The target is a PqqD family protein from Sphingomonas.

Target sequence: MSADNPTFVRARDLLEAELGDELVALDARDGLCFGFNDVATAIWRQLATPTALSDLVDHLVADYDVTPTQCREDVSAALEIMAEHRLIRTI

Starting binder, a nanobody numbered sequentially along its chain: QVQLQESGGGLVQAGGSLRLSCAASGTTFSIKVVGWYRQAPGKERELVAGITSNGGTKYADSVKSRFTISRDNAKNTVYLQMNSLKPEDTAVYYCAAHELALVSLAYWGQGTQVTVSS

The predicted pose of the binder on its target:
């Protein structure tokens, strides 16, 4: 509703290590360790600063030979999973 | 469900070697990344070495050239060969596994103690 273009920000402070295009990331406070595939890693890196959905899509579409519509769908699905894990929040 | 069992820890003199094993059981076909982590007293847990299903590897700078991570897919087992061990390598070593997913949570082993005496 106000949220056709929501802004996302990281909600966890993680100790990260890159493994190829993927990331493993440890939250030292609760001991949870996350694995991010290449797409989720790219999103996570962009969210080092608060970033609107449209800006995320714009940054990622150039790296993945897909239409902007498909990219938005894939990014939205990834953000939904990240929100379920309290990795991100909407502001 | 994935279960991980570490083995191979123990007491060794500086300059010695140990090989840690992380045997996976359960629904292991989904495992994409396996990592060895360590936690020394008073320190945060840190990644020591990791291996991907495609064979990519990464090492912490402090262990590079001394430690080697490898996998035996037939046995669903990941190894950490630790050579030229130093007292600062003393820690509890944990393996963790991540499934194939956009975002995944690690399955952890119980940990195995490695103690390197001078």
């Amino acid at each position: 509703m106000s949220a056709d273009n929501p802004t996302f920000v990281r909600a966890r402070d993680l100790l990260e290590a890159e493994l190829g295009d993927e990331l493993v990331a440890l939250d030292a406070r609760d001991g949870l360790c996350f694995g991010f595939n290449d797409v989720a890693t790219a999103i996570w890196r962009q969210l080092a600063t608060p970033t609107a959905l449209s800006d995320l899509v714009d940054h990622l579409v150039a790296d993945y030979d897909v239409t902007p519509t498909q990219c938005r769908e894939d990014v939205s699905a990834a953000l939904e999973i990240m929100a379920e894990h309290r990795l991100i929040r909407t502001i | 469900q994935v279960q991980l069992q570490e083995s191979g820890g123990g007491l060794v003199q500086a300059g010695g070697s140990l090989r840690l094993s992380c045997a996976a059981s359960g629904t292991t076909f989904s495992i994409k990344v396996v990592g060895w982590y360590r936690q020394a007293p008073g320190k945060e847990r840190e990644l020591v070495a990791g291996i991907t299903s495609n064979g990519g590897t990464k090492y912490a700078d402090s262990v590079k050239s001394r430690f080697t991570i490898s996998r035996d897919n037939a046995k669903n087992t990941v190894y950490l060969q630790m050579n030229s061990l130093k007292p600062e390598d003393t820690a509890v070593y944990y393996c963790a596994a991540h499934e194939l997913a956009l975002v995944s949570l690690a399955y952890w082993g119980q940990g195995t103690q490695v103690t390197v005496s001078s």

All structures and binding effects here are computed estimates that experiments would need to confirm.

Problem: Does the binder's His98→Arg + Ser104→Gly variant bind more tightly than the template, meaning the best design so far?

Solution: No; predicted binding is weaker, so the starting design remains the template. In the binder's CDR3 loop, His98 lies against target Cys33, Phe34 and Gly35, and both it and Ser104 hydrogen-bond to the Gly35 backbone. The candidate cannot be placed reliably, and neither substitution can be blamed alone.

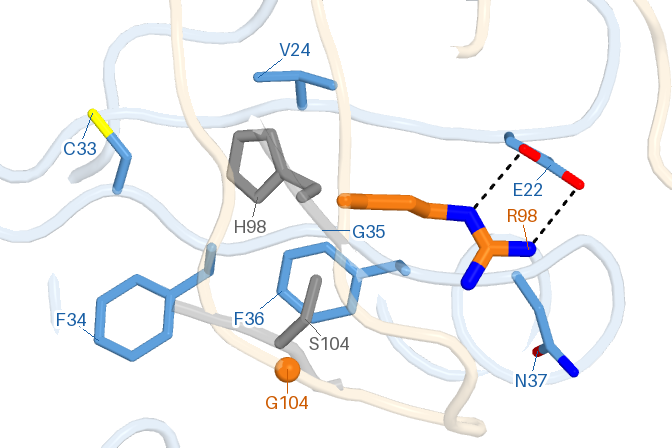
His98→Arg + Ser104→Gly near target Cys33, Phe34 and Gly35, with old side chains gray, new ones orange and target residues blue. Throughout, dashed lines are the polar contacts of just the one model drawn; only those that persist from model to model count as bonds in the text.

Problem: What's the verdict on Val103→Thr?

Solution: Unfavourable, with much weaker predicted binding. Val103 in CDR3 nestles against target Phe36, Ile81 and Met82. No dependable pose emerges for threonine, but since it is about valine's size, its hydroxyl probably suits this hydrophobic patch poorly.

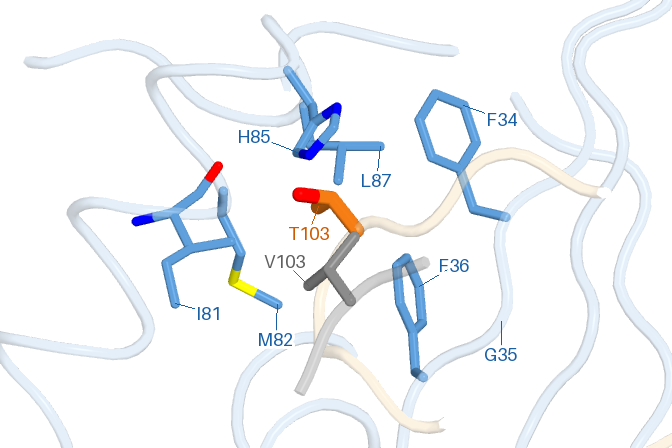
Val103→Thr, overlaid on the template's pose, near target Phe36, Ile81 and Met82.

Problem: Does Gly50→Glu compromise binding relative to the template?

Solution: Yes, it is predicted to. Gly50 in CDR2 only grazes target Leu19. A long, charged side chain may be hard to accommodate beside that leucine, though the candidate's placement is uncertain.

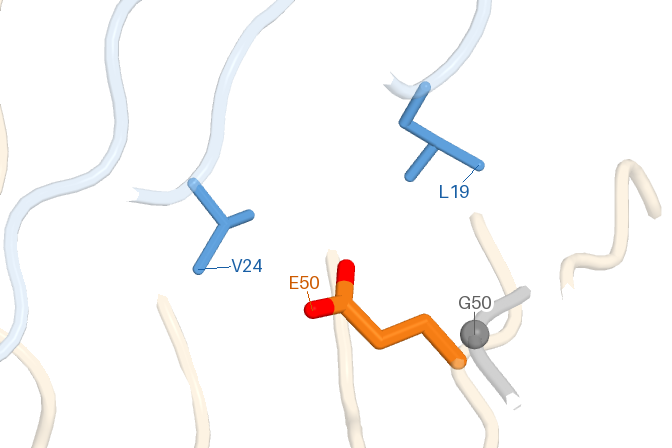
Gly50→Glu near target Leu19 and Val24.

Problem: Is Leu102→Glu + Ser104→Gly bad news for binding?

Solution: Yes, the prediction is bad news. Leu102 in CDR3 touches target Val39, Ala78 and Ile81 and shares a backbone hydrogen bond with Asn37. Glutamate would bring charge to nonpolar neighbours, and glycine might loosen the loop, but there is no trustworthy pose to confirm either idea.

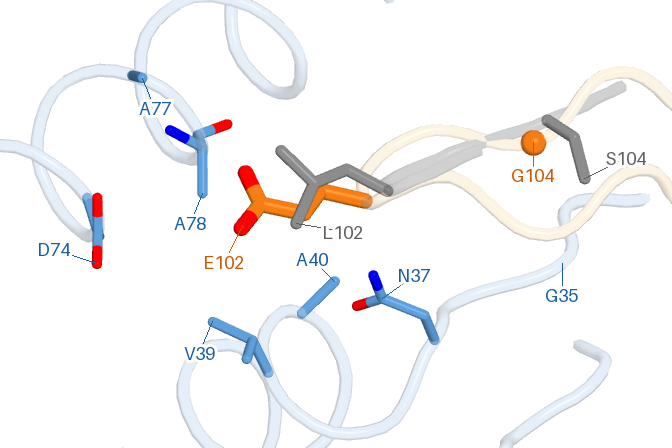
Leu102→Glu + Ser104→Gly, overlaid on the template's pose, near target Gly35, Asn37 and Ala78.

Problem: Consider Leu102→Glu + Leu105→Lys for the binder. Is it worth it?

Solution: Probably not; binding is predicted to fall. Leu105 in CDR3 rests on target Leu32, Phe34 and His85. The new contacts are unresolved, but both substitutions put charges where leucines meet largely nonpolar surface, a plausible cost.

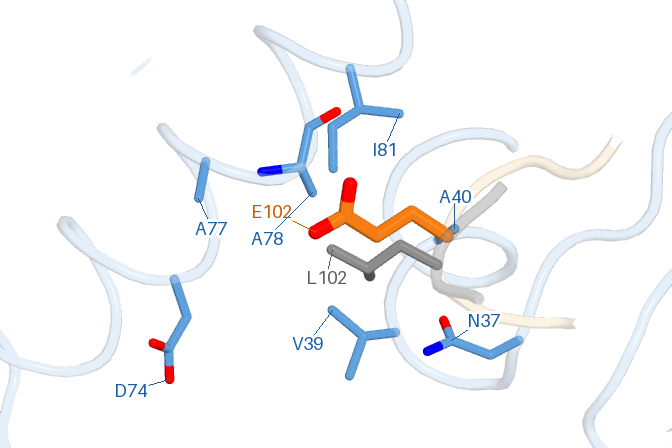
Leu102→Glu, overlaid on the template's pose, near target Val39, Ala78 and Ile81.

Problem: Does the Lys58→Arg + Leu102→Val variant retain less affinity than the template?

Solution: No, it is predicted to hold more, and it becomes the template. In CDR2, Arg58 keeps lysine's contacts with target Ala17 and Leu19 but not Glu18. Binder Val102 keeps the backbone bond to target Asn37 and the packing against Ala78 and Ile81, and now leans on Asn37 instead of Val39. Both substitutions conserve side-chain character, and either could supply the gain.

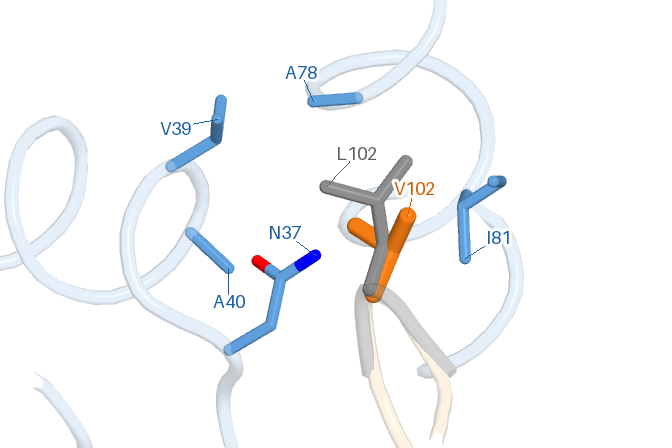
Leu102→Val near target Asn37, Val39, Ala78 and Ile81.

Problem: Does the Arg58→Phe variant bind more tightly than the template?

Solution: No; predicted binding is far weaker, with no reliable pose. Binder Arg58 lies along target Ala17 and Leu19, which flank the acidic Glu18. A flexible, positive side chain may suit this strand better than a rigid, neutral ring.

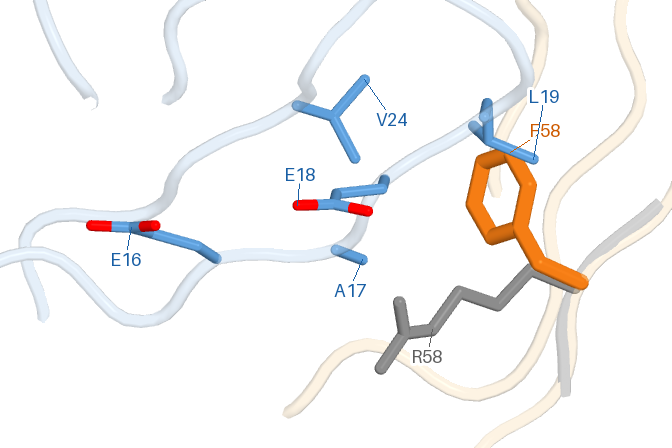
Arg58→Phe, overlaid on the template's pose, near target Ala17, Glu18 and Leu19.

Problem: What's the verdict on Val103→Pro + Ser104→Asp?

Solution: Unfavourable, with a large predicted loss. In this template, Val103 meets target Phe36, Ile81, His85 and Leu87, while Ser104 pairs its backbone with target Gly35. The candidate's position is unclear; proline could distort that pairing, and aspartate adds a charge beside it.

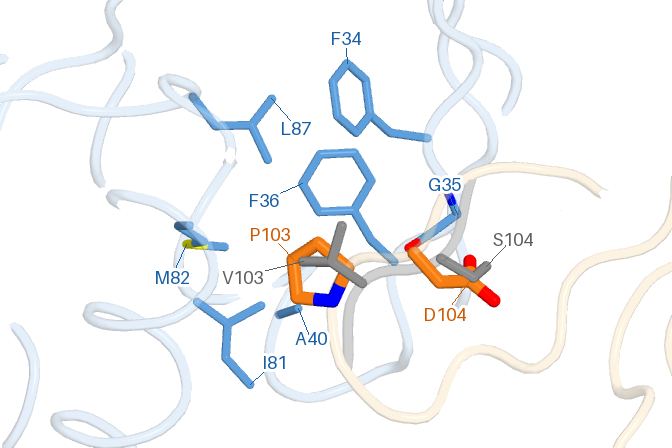
Val103→Pro + Ser104→Asp near target Gly35, Phe36 and Ile81.

Problem: Does Leu105→Ser compromise binding relative to the template?

Solution: Yes, severely, according to the prediction. No convincing complex emerges, but a small, polar serine probably cannot cover target Leu32, Phe34 and His85 as leucine does.

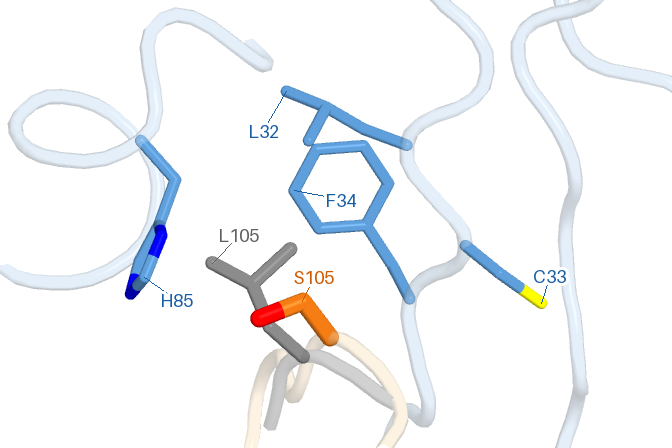
Leu105→Ser, overlaid on the template's pose, near target Leu32, Phe34 and His85.

Problem: Is Val33→Ile + Thr57→Met + Ala101→Gly bad news for binding?

Solution: No, the prediction is good news, and all three enter the template. Ile33 in CDR1 keeps valine's contact with target Val24, and Met57 in CDR2 only brushes target Leu19, as threonine does. Gly101 in CDR3 skims target Asn37 but, unlike alanine, not Phe36. Elsewhere, binder Val103 gains target Phe34, while binder Glu44 and Val102 lose packing with target Ala28 and Asn37, respectively. These shifts do not clearly explain the gain.

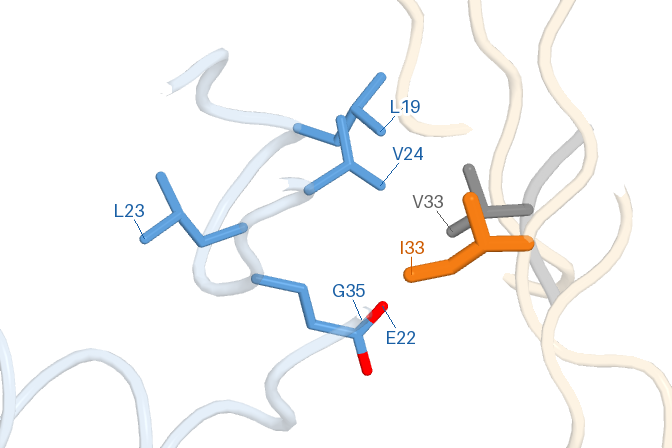
Val33→Ile near target Leu19, Glu22 and Val24.

Problem: Consider His98→Trp for the binder. Is it worth it?

Solution: Probably, yes. A gain in binding is predicted, and this candidate becomes the template. Tryptophan keeps histidine's contacts with target Cys33, Phe34 and Gly35, reaches Val24 too, and hydrogen-bonds to the backbone of Cys33 instead of Gly35. Its larger ring seems to cover the strands more fully while still offering an NH donor.

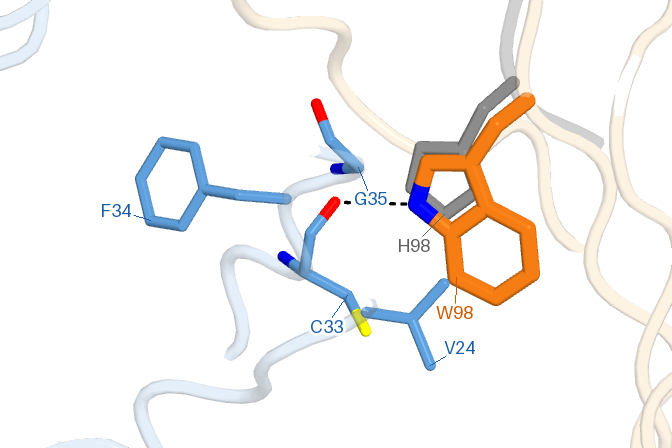
His98→Trp near target Val24, Cys33, Phe34 and Gly35.

Problem: Does the Val103→Tyr variant retain less affinity than the template?

Solution: Yes, it is predicted to retain far less. Binder Val103 is now surrounded by target Phe34, Phe36, Ile81, Met82, His85 and Leu87. Tyrosine is probably too bulky for this pocket, although its own contacts cannot be established.

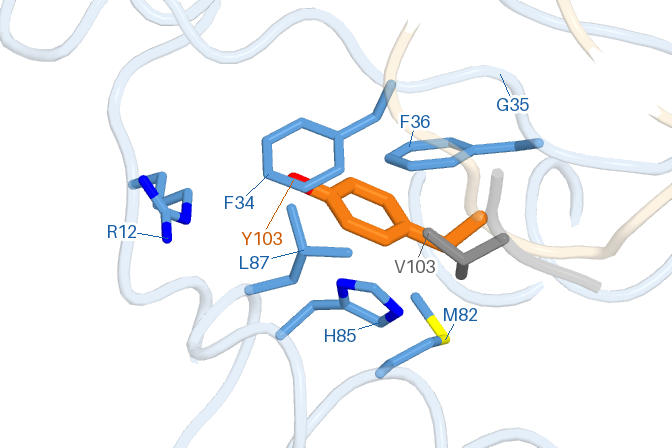
Val103→Tyr, overlaid on the template's pose, near target Phe34, Phe36 and Leu87.

Problem: Does the Ile33→Leu + Trp98→Phe variant bind more tightly than the template?

Solution: No; computed binding is weaker. Binder Ile33 touches target Glu22 and Val24, whereas leucine reaches only Val24. Phenylalanine keeps tryptophan's packing partners but has no donor for the hydrogen bond to target Cys33. Binder Leu47 also gains target Val24, and binder Val103 loses target Met82. The missing bond may matter, but its effect is not isolated.

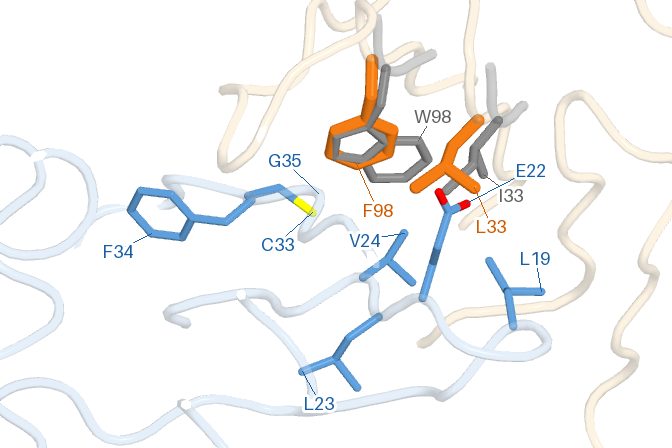
Ile33→Leu + Trp98→Phe near target Glu22, Val24 and Cys33.

Problem: What's the verdict on Gly101→Val?

Solution: Neutral. Predicted binding is about the same, so the template stays. Glycine skims target Asn37, and valine makes no lasting contact. Binder Leu100 picks up target Glu22, Gly35 and Phe36, while binder Lys32 loses its packing and salt bridge with Glu22, and binder Val103 loses target Ile81. These changes may cancel out.

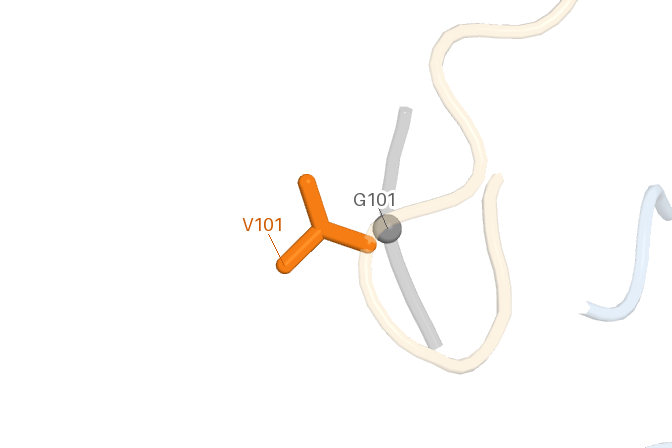
Gly101→Val, with no target residue near enough to draw.

Problem: Does Gly50→Ser + Arg58→Asp + Gly101→Ser compromise binding relative to the template?

Solution: Yes, a loss is expected. Binder Ser50 now packs against target Leu19, and binder Ser101 gains a backbone bond with target Asn37. However, Asp58 keeps only target Leu19, giving up Ala17 and the hydrogen bond that arginine makes to the Glu18 backbone in this template. The salt bridge from binder Lys32 to target Glu22 also disappears. Reversing a charge near an acidic strand plausibly outweighs the added contacts.

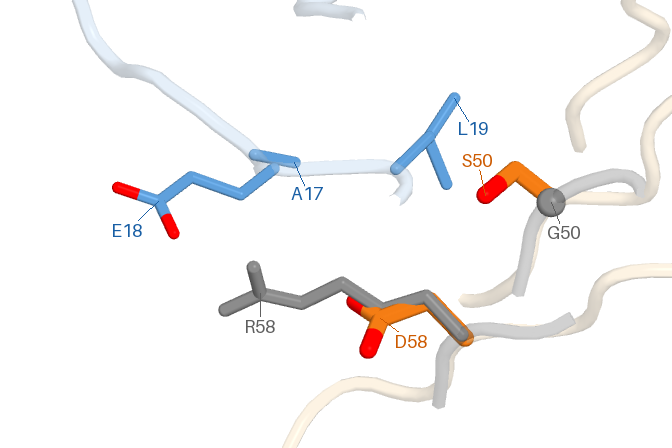
Gly50→Ser + Arg58→Asp near target Ala17, Glu18 and Leu19.

Problem: Is Trp98→Pro + Val102→Ala + Leu105→Tyr bad news for binding?

Solution: Yes, the prediction is very bad news, and no pose is credible. Proline removes the ring that bonds to target Cys33, alanine offers less surface to target Ala78 and Ile81, and tyrosine may crowd target Leu32, Phe34 and His85. Any of these could contribute.

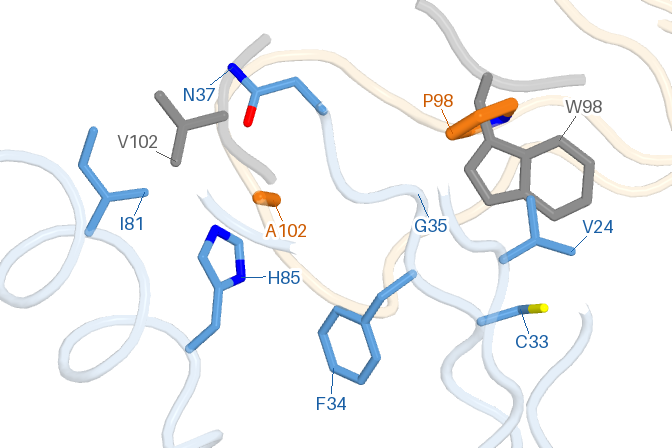
Trp98→Pro + Val102→Ala, overlaid on the template's pose, near target Cys33, Asn37 and Ile81.

Problem: Consider Arg58→Leu + Trp98→Phe + Val102→Ser. Is it worth it?

Solution: Probably not; binding is predicted to fall sharply. Binder Leu58 and Phe98 keep the old packing but lose the hydrogen bonds to target Glu18 and Cys33. Binder Ser102 keeps the backbone bond to target Asn37 but leaves Ala78 and Ile81, and neighbouring Val103 loses target Phe34, His85 and Leu87. Polar and hydrophobic losses probably add up.

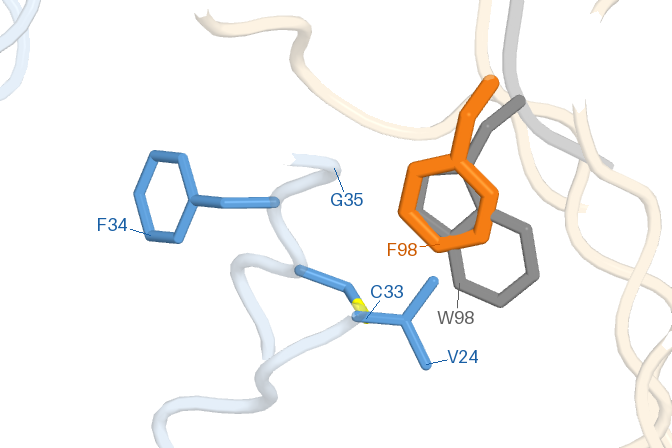
Trp98→Phe near target Val24, Cys33, Phe34 and Gly35.

Problem: Does the Ser104→Ala variant retain less affinity than the template?

Solution: Yes, its computed affinity is far lower, and its placement is uncertain. The contacts do not explain this, since Ser104 binds target Gly35 through backbone atoms that alanine also has. Perhaps the hydroxyl helps to shape CDR3.

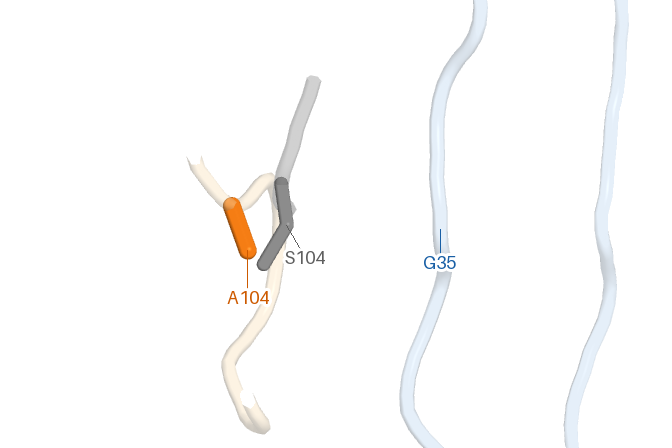
Ser104→Ala near target Gly35.

Problem: Does the Val102→Asn + Ser104→Leu + Leu105→Ile variant bind more tightly than the template?

Solution: No; predicted binding is far weaker. The template's residues here pair with the backbone of target Gly35 and Asn37 and cover nonpolar residues including Phe34 and Ile81. Added polarity, bulk or altered branching could each disturb that fit, but the candidate gives no firm structure to check.

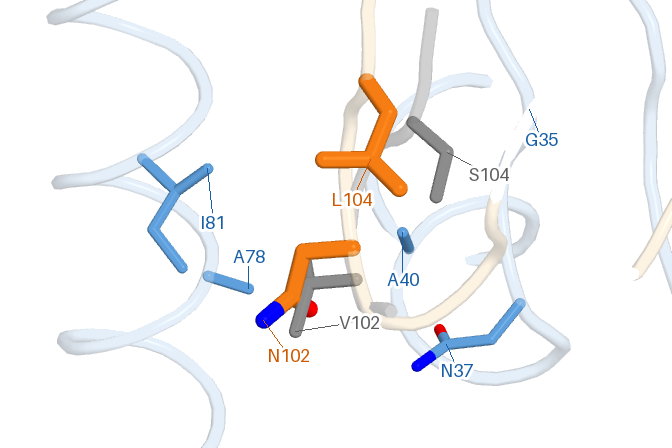
Val102→Asn + Ser104→Leu near target Gly35, Asn37, Ala78 and Ile81.

The best design overall carries Val33→Ile + Thr57→Met + Lys58→Arg + His98→Trp + Ala101→Gly + Leu102→Val. It is predicted to bind far better than the starting design, with a confidently modelled interface.

Final sequence: QVQLQESGGGLVQAGGSLRLSCAASGTTFSIKIVGWYRQAPGKERELVAGITSNGGMRYADSVKSRFTISRDNAKNTVYLQMNSLKPEDTAVYYCAAWELGVVSLAYWGQGTQVTVSS

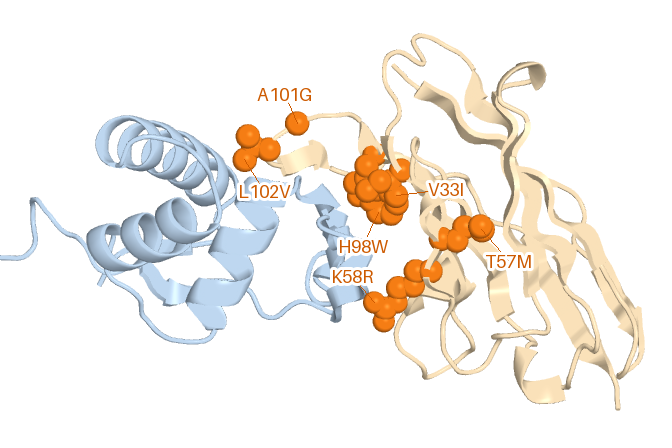
The final complex, with the target pale blue, the binder pale orange and side chains that differ from the start as orange spheres.

For this target, the predictions favour a CDR3 whose backbone pairs with target Asn37, Gly35 and Cys33 through binder positions 102, 104 and 106. Around that pairing they favour aliphatic side chains: valine or leucine at 102, a compact valine in the pocket at 103, and leucine at 105. Serine is preferred at 104, for reasons the contacts leave open. At 98, tryptophan combines broad packing with a hydrogen bond, and it is the only substitution to show a predicted gain on its own.

Outside CDR3, the predictions favour a long, positive side chain at binder position 58, beside target Glu18. Binder Lys32 and Ile33 meet target Glu22 and Val24, while framework Tyr37 and Trp108 rest on target Cys33. Binder position 101 appears more tolerant, accepting glycine or valine. The predictions argue against polarity or bulk at 103, polar or charged residues at 102 and 105, glutamate at 50, replacing Ser104, and giving up the hydrogen-bond donors at 58 and 98.